Interviewer: What surface of the target does this nanobody cover?

Designer: A largely hydrophobic face of the N-terminal helix of pyocin activator protein PrtN, from Comamonadaceae, along with the loop that follows and some nearby charged residues. The structures are modeled, so every effect on binding is a prediction.

Interviewer: The target is: MSILTQMVLIEKHGLRVDLEGLAKILDTTPPNLRRRISEQTLQIPTYVDGGKRWADIRDVAEYLDARRAEARQMHAHGARGLEVV

The starting nanobody, numbered sequentially along its chain, is: QVQLVESGGGSVQAGGSLRLSCAASGSNYQFNISGWYRQAPGKQRELVAAIDEDGDSDYADFVKGRFTISRDNAKNTVYLQMNSLKPEDTAVYYCKAMRLLYSGSPRVYDYWGQGTQVTVSS

In silico complex, binder last:
């Protein structure tokens, strides 16, 4: 996990984000996130605290780092269409 | 009353080295993350390097292999060793320290130094 990524996200969002904040980061909507959570297809852990659903910023940073690494691997090898999970 | 004081800036010719220091006072604890930013005139401030409480470090691509961040917990001081300096490294360098409190409602406390000028002539 990149310390720089973590630092940038903490500066913008604090130590956790609610579903609205997470939706902005992932360029989607809160209803879509709720659906993916219900279907167990969201790859970012979430939890409930104080009547709100949250994602820990460290888990968000880890997800973004993984997506960057995947994209860089596919670019370096010429978009082979390999599934990376 | 936490105060961060940078030192070690100055003028140097290209290819030279400088060591920046960031001493913290008024704190009885380690910061969770400390880092260095820089800002050149007319440009946005950019993150250069960071070090966490476990001693793991991370660097922006534009300084990788040339700069080293480190810390001395006994002195509550963070360092940036800058080698192979280029004119493009000319900027005001700022240190930042962060305390991350995860219990209860999570909180971030961050502290900034006043900045120290680094000038690299060709």
């Amino acid at each position: 996990m990149s310390i720089l990524t973590q630092m940038v996200l903490i500066e913008k969002h604090g130590l956790r984000v609610d579903l609205e904040g997470l939706a902005k980061i992932l360029d989607t909507t809160p209803p879509n996130l709720r659906r993916r959570i219900s279907e167990q297809t969201l790859q970012i852990p979430t939890y409930v605290d104080g009547g709100k659903r949250w994602a820990d910023i460290r888990d968000v940073a880890e997800y973004l780092d993984a997506r960057r690494a995947e994209a860089r691997q596919m670019h370096a090898h010429g978009a082979r269409g390999l599934e990376v999970v | 009353q936490v105060q961060l004081v940078e030192s070690g800036g100055g003028s140097v010719q290209a290819g030279g080295s400088l060591r920046l220091s960031c001493a913290a006072s008024g704190s009885n604890y380690q910061f969770n993350i400390s880092g260095w930013y820089r800002q050149a005139p007319g440009k946005q401030r950019e993150l250069v390097a960071a070090i966490d409480e476990d001693g793991d470090s991370d660097y922006a691509d534009f300084v990788k292999g040339r700069f080293t961040i480190s810390r001395d917990n006994a002195k509550n001081t963070v360092y940036l060793q800058m080698n192979s300096l280029k004119p493009e490294d000319t900027a005001v360098y700022y240190c930042k320290a962060m305390r991350l409190l995860y219990s209860g409602s999570p909180r971030v406390y961050d502290y900034w130094g006043q900045g120290t000028q680094v000038t690299v002539s060709s």

What happens with isoleucine 33 to methionine in CDR1, plus glycine 35 to lysine?

Designer: The binder's Ile33 rests against the target's Gln6 and Met7, and Gly35 grazes Met7. The pair is predicted to be severely damaging. No reliable binding arrangement emerges; perhaps lysine crowds Met7, but either mutation could be responsible.

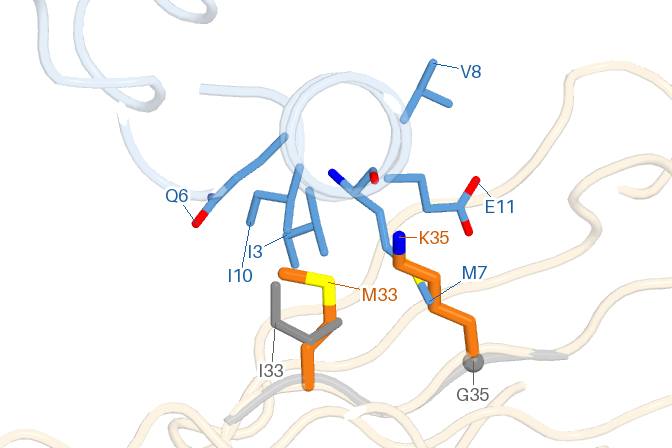
Isoleucine 33 to methionine and glycine 35 to lysine, laid onto the earlier pose near target Gln6 and Met7, with old side chains gray, new ones orange and target residues blue. Dashes in these pictures mark polar contacts in a single prediction; the text counts only contacts that most of the models share.

Interviewer: And aspartate 54 to glutamate, in CDR2?

Designer: Asp54 has no lasting contact with the target. The swap is predicted to be harmless. Glutamate keeps the charge and finds no partner either, so the baseline stays.

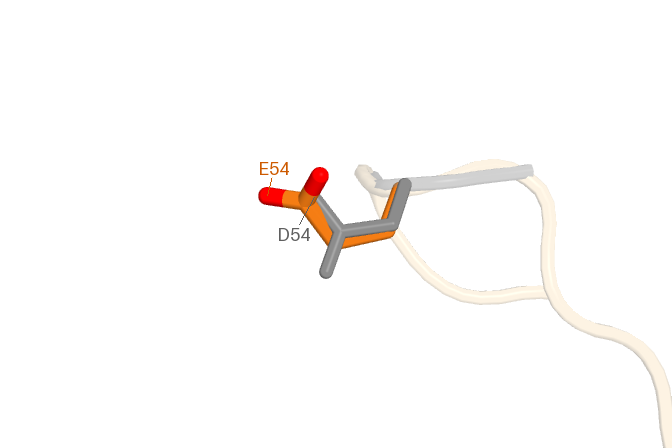
Aspartate 54 to glutamate, with no target residue close enough to draw.

Interviewer: What about serine 57 to glycine in CDR2, with arginine 107 to leucine in CDR3?

Designer: They only brush the target's Ile3 and Leu15, respectively. Both together are predicted to be tolerated, without gain. The replacements remain just as peripheral and are not kept.

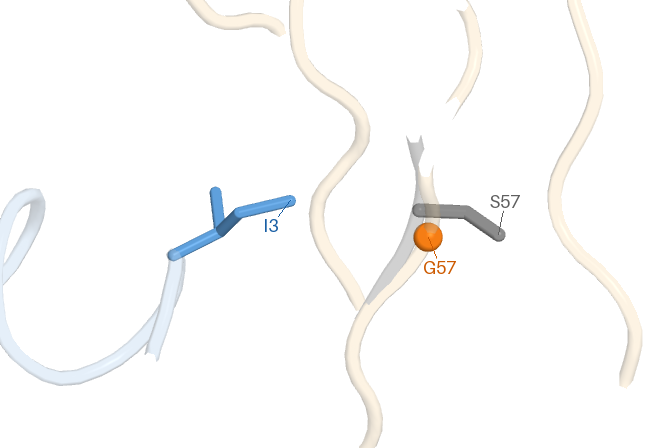
Serine 57 to glycine, beside target Ile3.

Interviewer: Aspartate 52 to asparagine, with aspartate 110 to serine?

Designer: Asp52 in CDR2 lies against the target's Ile3, while Asp110 in CDR3 has no stable partner. This candidate is a better predicted binder and becomes the baseline. Asn52 keeps Ile3 and the binder's Asp56 gains target Met1, although its Asp58 loses a hydrogen bond to Ser2 and sits near the like-charged Asp65. Shedding negative charge may suit a surface bearing Glu11 and Asp65, but neither mutation can be credited alone.

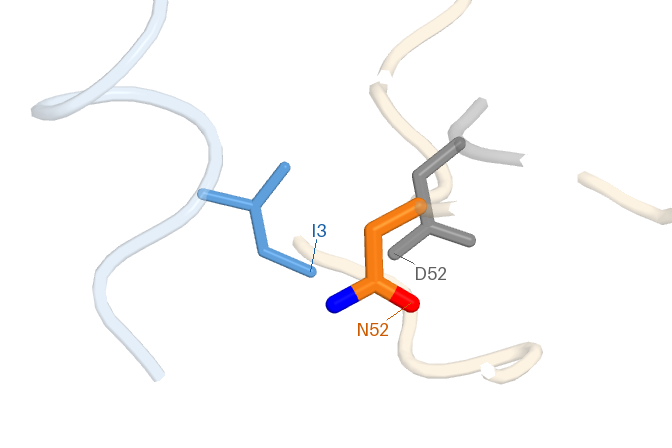
Aspartate 52 to asparagine, beside target Ile3.

Interviewer: Valine 108 to phenylalanine, in CDR3?

Designer: Val108 contacts the target's Ile10 and Leu15. The mutation is predicted to strengthen binding and is carried forward. The ring also reaches Glu11 and Gly14, and the binder's Ser110 now hydrogen-bonds to Glu11. The larger side chain probably covers the end of the helix more fully.

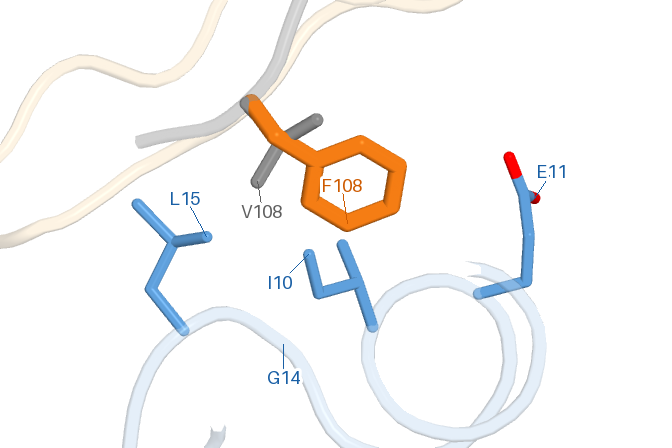
Valine 108 to phenylalanine, among target Ile10, Glu11, Gly14 and Leu15.

Interviewer: Serine 57 to lysine?

Designer: Ser57 skims the target's Met1 and Ile3. Predicted binding is essentially unchanged. Lysine makes the same glancing contacts, apparently offering nothing extra, so serine stays.

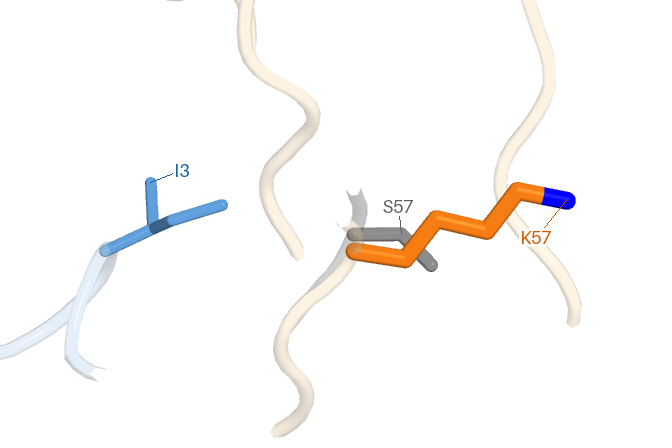
Serine 57 to lysine, beside target Ile3.

Interviewer: How about lysine 96 to tyrosine and proline 106 to phenylalanine, both in CDR3?

Designer: Lys96 forms a salt bridge with the target's Glu11, and Pro106 sits against Leu15 and Arg16. The combination is predicted to be tolerated, leaving the baseline in place. Tyr96 hydrogen-bonds to Glu11 and touches Met7. Phe106 keeps proline's partners, while the binder's Phe108 loses Leu15. Gains and losses may cancel.

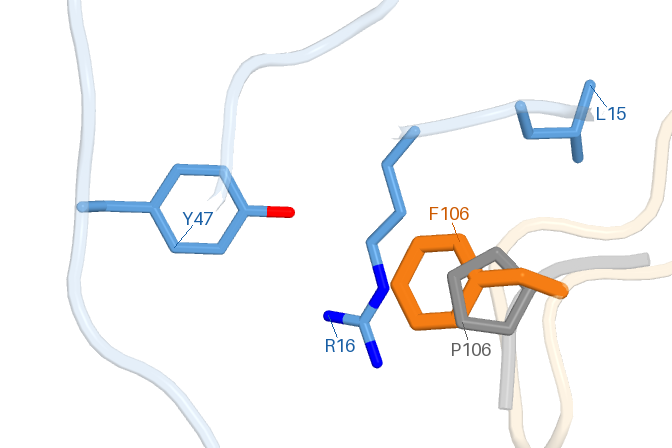
Proline 106 to phenylalanine, near target Leu15, Arg16 and Tyr47.

Interviewer: And tyrosine 59 to phenylalanine in CDR2, with proline 106 to tyrosine?

Designer: Tyr59 grazes the target's Leu4, and Pro106 again has Leu15 and Arg16. This pair is predicted to be advantageous, and both join the baseline. The partners stay the same, so the contacts don't explain the gain. Tyrosine's ring and hydroxyl could suit a mixed leucine and arginine surface, but Phe59 may contribute too.

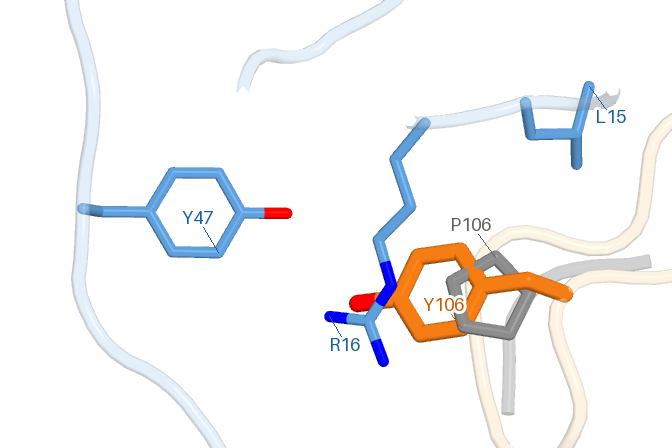
Proline 106 to tyrosine, near target Leu15, Arg16 and Tyr47.

Interviewer: Leucine 100 to methionine and tyrosine 102 to serine, in CDR3?

Designer: Leu100 nestles against the target's Ile10 and Leu15, and Tyr102 against Leu15 and Arg58. The result is a much poorer predicted binder. Met100 retains only Leu15, Ser102 loses touch, and the binder's Phe108 and Ser110 let go of Glu11. Together, the mutations probably loosen the nonpolar cover around Leu15.

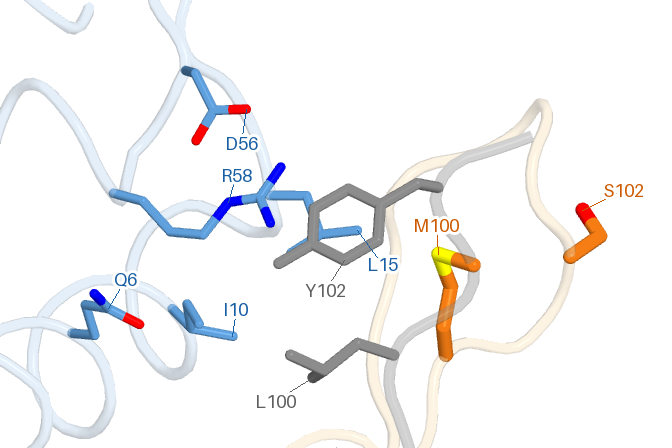
Leucine 100 to methionine and tyrosine 102 to serine, near target Ile10, Leu15 and Arg58.

Interviewer: Phenylalanine 59 to alanine, with leucine 101 to arginine in CDR3?

Designer: The old residues lightly touch the target's Leu4 and Leu15, respectively. Replacing them is predicted to weaken binding sharply. Ala59 still grazes Leu4 and Arg101 has no steady partner. Elsewhere, the binder's Asp58 loses its hydrogen bonds to the backbone of Ile3 and Leu4, and Asn52 trades Ile3 for Gln6. One or both old residues may help position their neighbors.

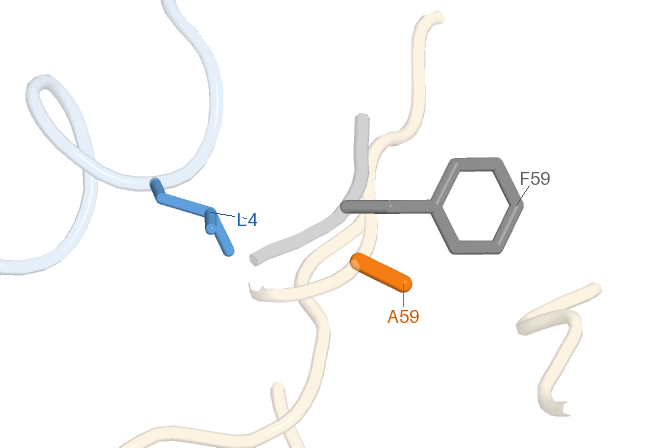
Phenylalanine 59 to alanine, beside target Leu4.

Interviewer: Aspartate 58 to glycine in CDR2, with arginine 107 to valine?

Designer: Asp58 lies against the target's Ile3 and Leu4 and hydrogen-bonds to their backbone, while Arg107 brushes Leu15. This candidate is predicted to be very harmful. Glycine hardly reaches its neighbors, valine loses contact, and the binder's Tyr102 leaves Leu15 and Arg58. I suspect the loss of aspartate, since carboxylates suit the exposed backbone amides at a helix's start, but the effects aren't separated here.

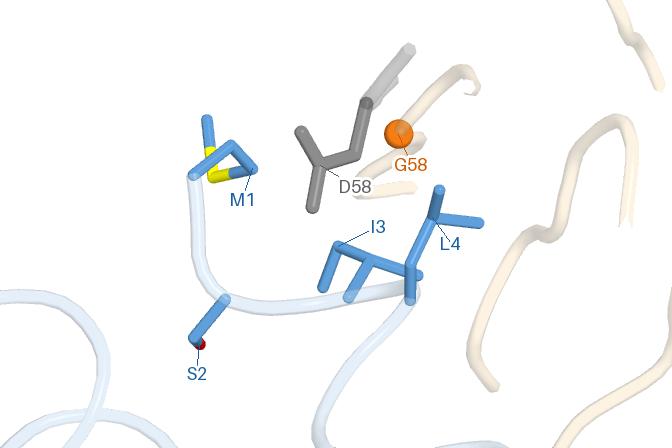
Aspartate 58 to glycine, near target Met1, Ser2, Ile3 and Leu4.

Interviewer: Isoleucine 33 to leucine, with serine 57 to proline?

Designer: Ile33 now contacts the target's Ile3 and Met7, and Ser57 skims Met1 and Ile3. The prediction is neutral, so neither is kept. Leu33 holds only Met7 and Pro57 has no lasting contact. Added contacts from the binder's Lys96 to Met7 and Met98 to Glu11 may compensate.

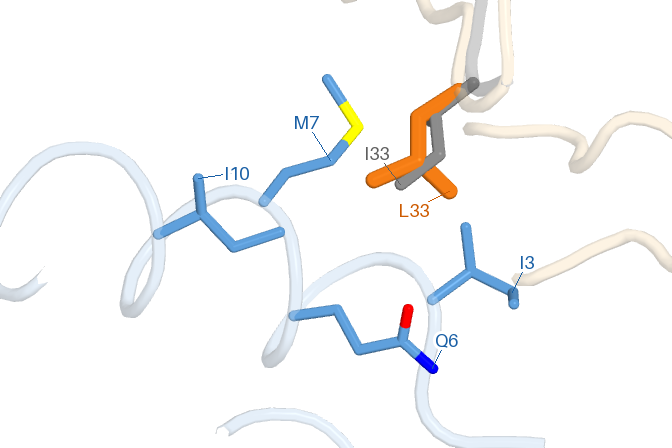
Isoleucine 33 to leucine, near target Ile3, Gln6, Met7 and Ile10.

Interviewer: Leucine 100 to tryptophan?

Designer: Leu100 spans the target's Ile10 and Leu15. Tryptophan makes a poorer predicted binder. It keeps both partners, so the contacts give no clear reason; its bulky, rigid ring may fit less comfortably.

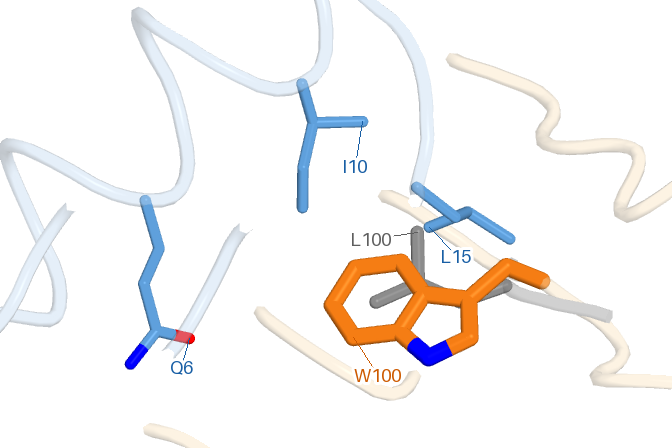
Leucine 100 to tryptophan, near target Gln6, Ile10 and Leu15.

Interviewer: Aspartate 58 to tyrosine?

Designer: Asp58 holds the backbone of the target's Ile3 and Leu4, despite the nearby Asp65. The mutation is predicted to weaken binding. Tyrosine touches both residues but forms neither hydrogen bond, and the binder's Asp61 loses its salt bridge to Arg68. As the glycine candidate also suggests, those hydrogen bonds seem worth the charge repulsion.

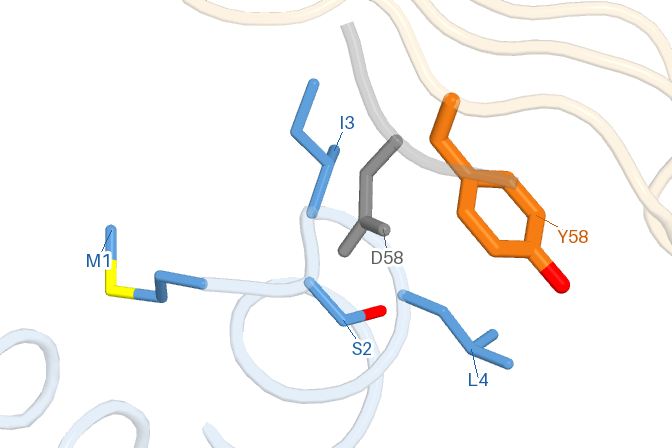
Aspartate 58 to tyrosine, near target Met1, Ser2, Ile3 and Leu4.

Interviewer: Tyrosine 106 to tryptophan?

Designer: Tyr106 leans on the target's Leu15 and Arg16. This mutation is predicted to be highly damaging. The model yields no dependable placement, so the cause is uncertain. A site that accepts proline, phenylalanine and tyrosine may lack room for a double ring.

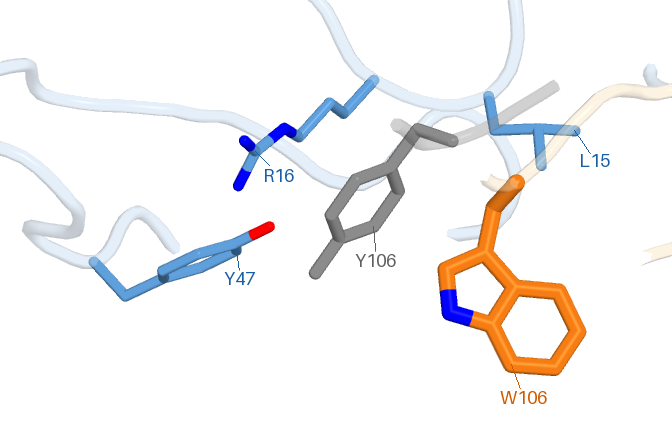
Tyrosine 106 to tryptophan, laid onto the earlier pose near target Leu15, Arg16 and Tyr47.

Interviewer: Tyrosine 106 to arginine, with phenylalanine 108 to arginine?

Designer: Tyr106 covers the target's Leu15 and Arg16, and Phe108 covers Ile10, Glu11 and Gly14. This is a far poorer predicted binder. Arg106 loses contact, while Arg108 shifts to Gly14 and His13, hydrogen-bonding to the latter's backbone. The binder's Asp58 also loses its bond to Ile3. Positive charges probably substitute badly for rings on this partly nonpolar patch beside Arg16.

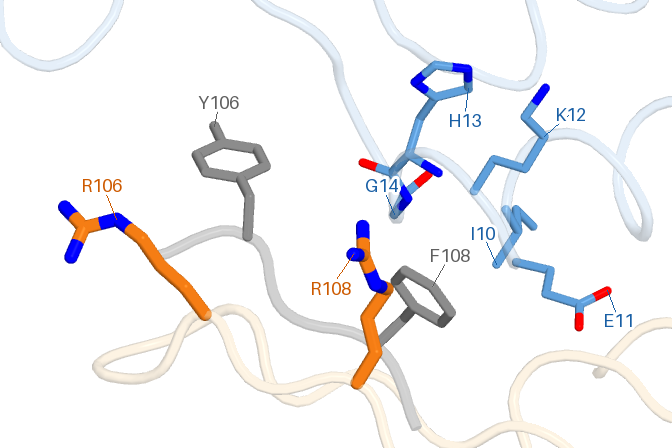
Tyrosine 106 to arginine and phenylalanine 108 to arginine, with the old binder laid onto the new pose near target Ile10, Glu11, His13 and Gly14.

Interviewer: Which design comes out best overall?

Designer: The baseline carrying Asn52, Phe59, Tyr106, Phe108 and Ser110. It is a far better predicted binder than the start, with a confidently modeled interface: QVQLVESGGGSVQAGGSLRLSCAASGSNYQFNISGWYRQAPGKQRELVAAINEDGDSDFADFVKGRFTISRDNAKNTVYLQMNSLKPEDTAVYYCKAMRLLYSGSYRFYSYWGQGTQVTVSS

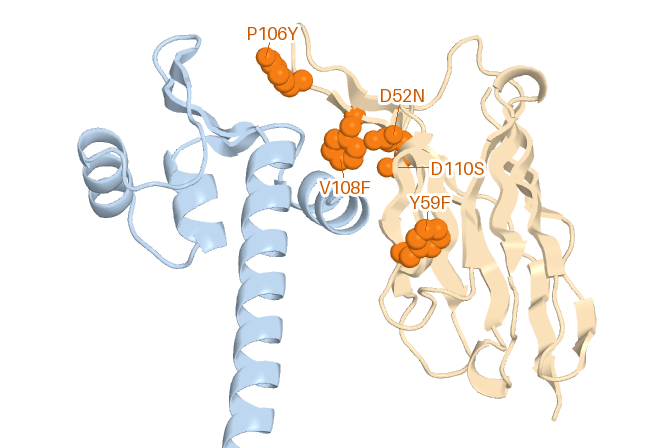
The final complex, with the target pale blue, the binder pale orange and side chains that differ from the start as orange spheres.

Interviewer: What does this target want from a binder?

Designer: The predictions favor nonpolar coverage of the helix with a few polar anchors. The binder's Ile33, Tyr37, Leu47 and Met98 surround target Met7, while Leu100 and Tyr102 cover Ile10 and Leu15. Phenylalanine suits position 108, and tyrosine fits at 106. Asp58 holds the helix's first turn, and a lysine or tyrosine at 96 can engage Glu11, with Ser110 alongside. Neutral residues at 52 and 110 are favored as a pair, whereas 54 and 57 look permissive.

The predictions argue against replacing Asp58 or putting tryptophan at 100 or 106. They also disfavor the paired changes that put lysine at 35, shrink 59 or 102, or turn both 106 and 108 into arginine.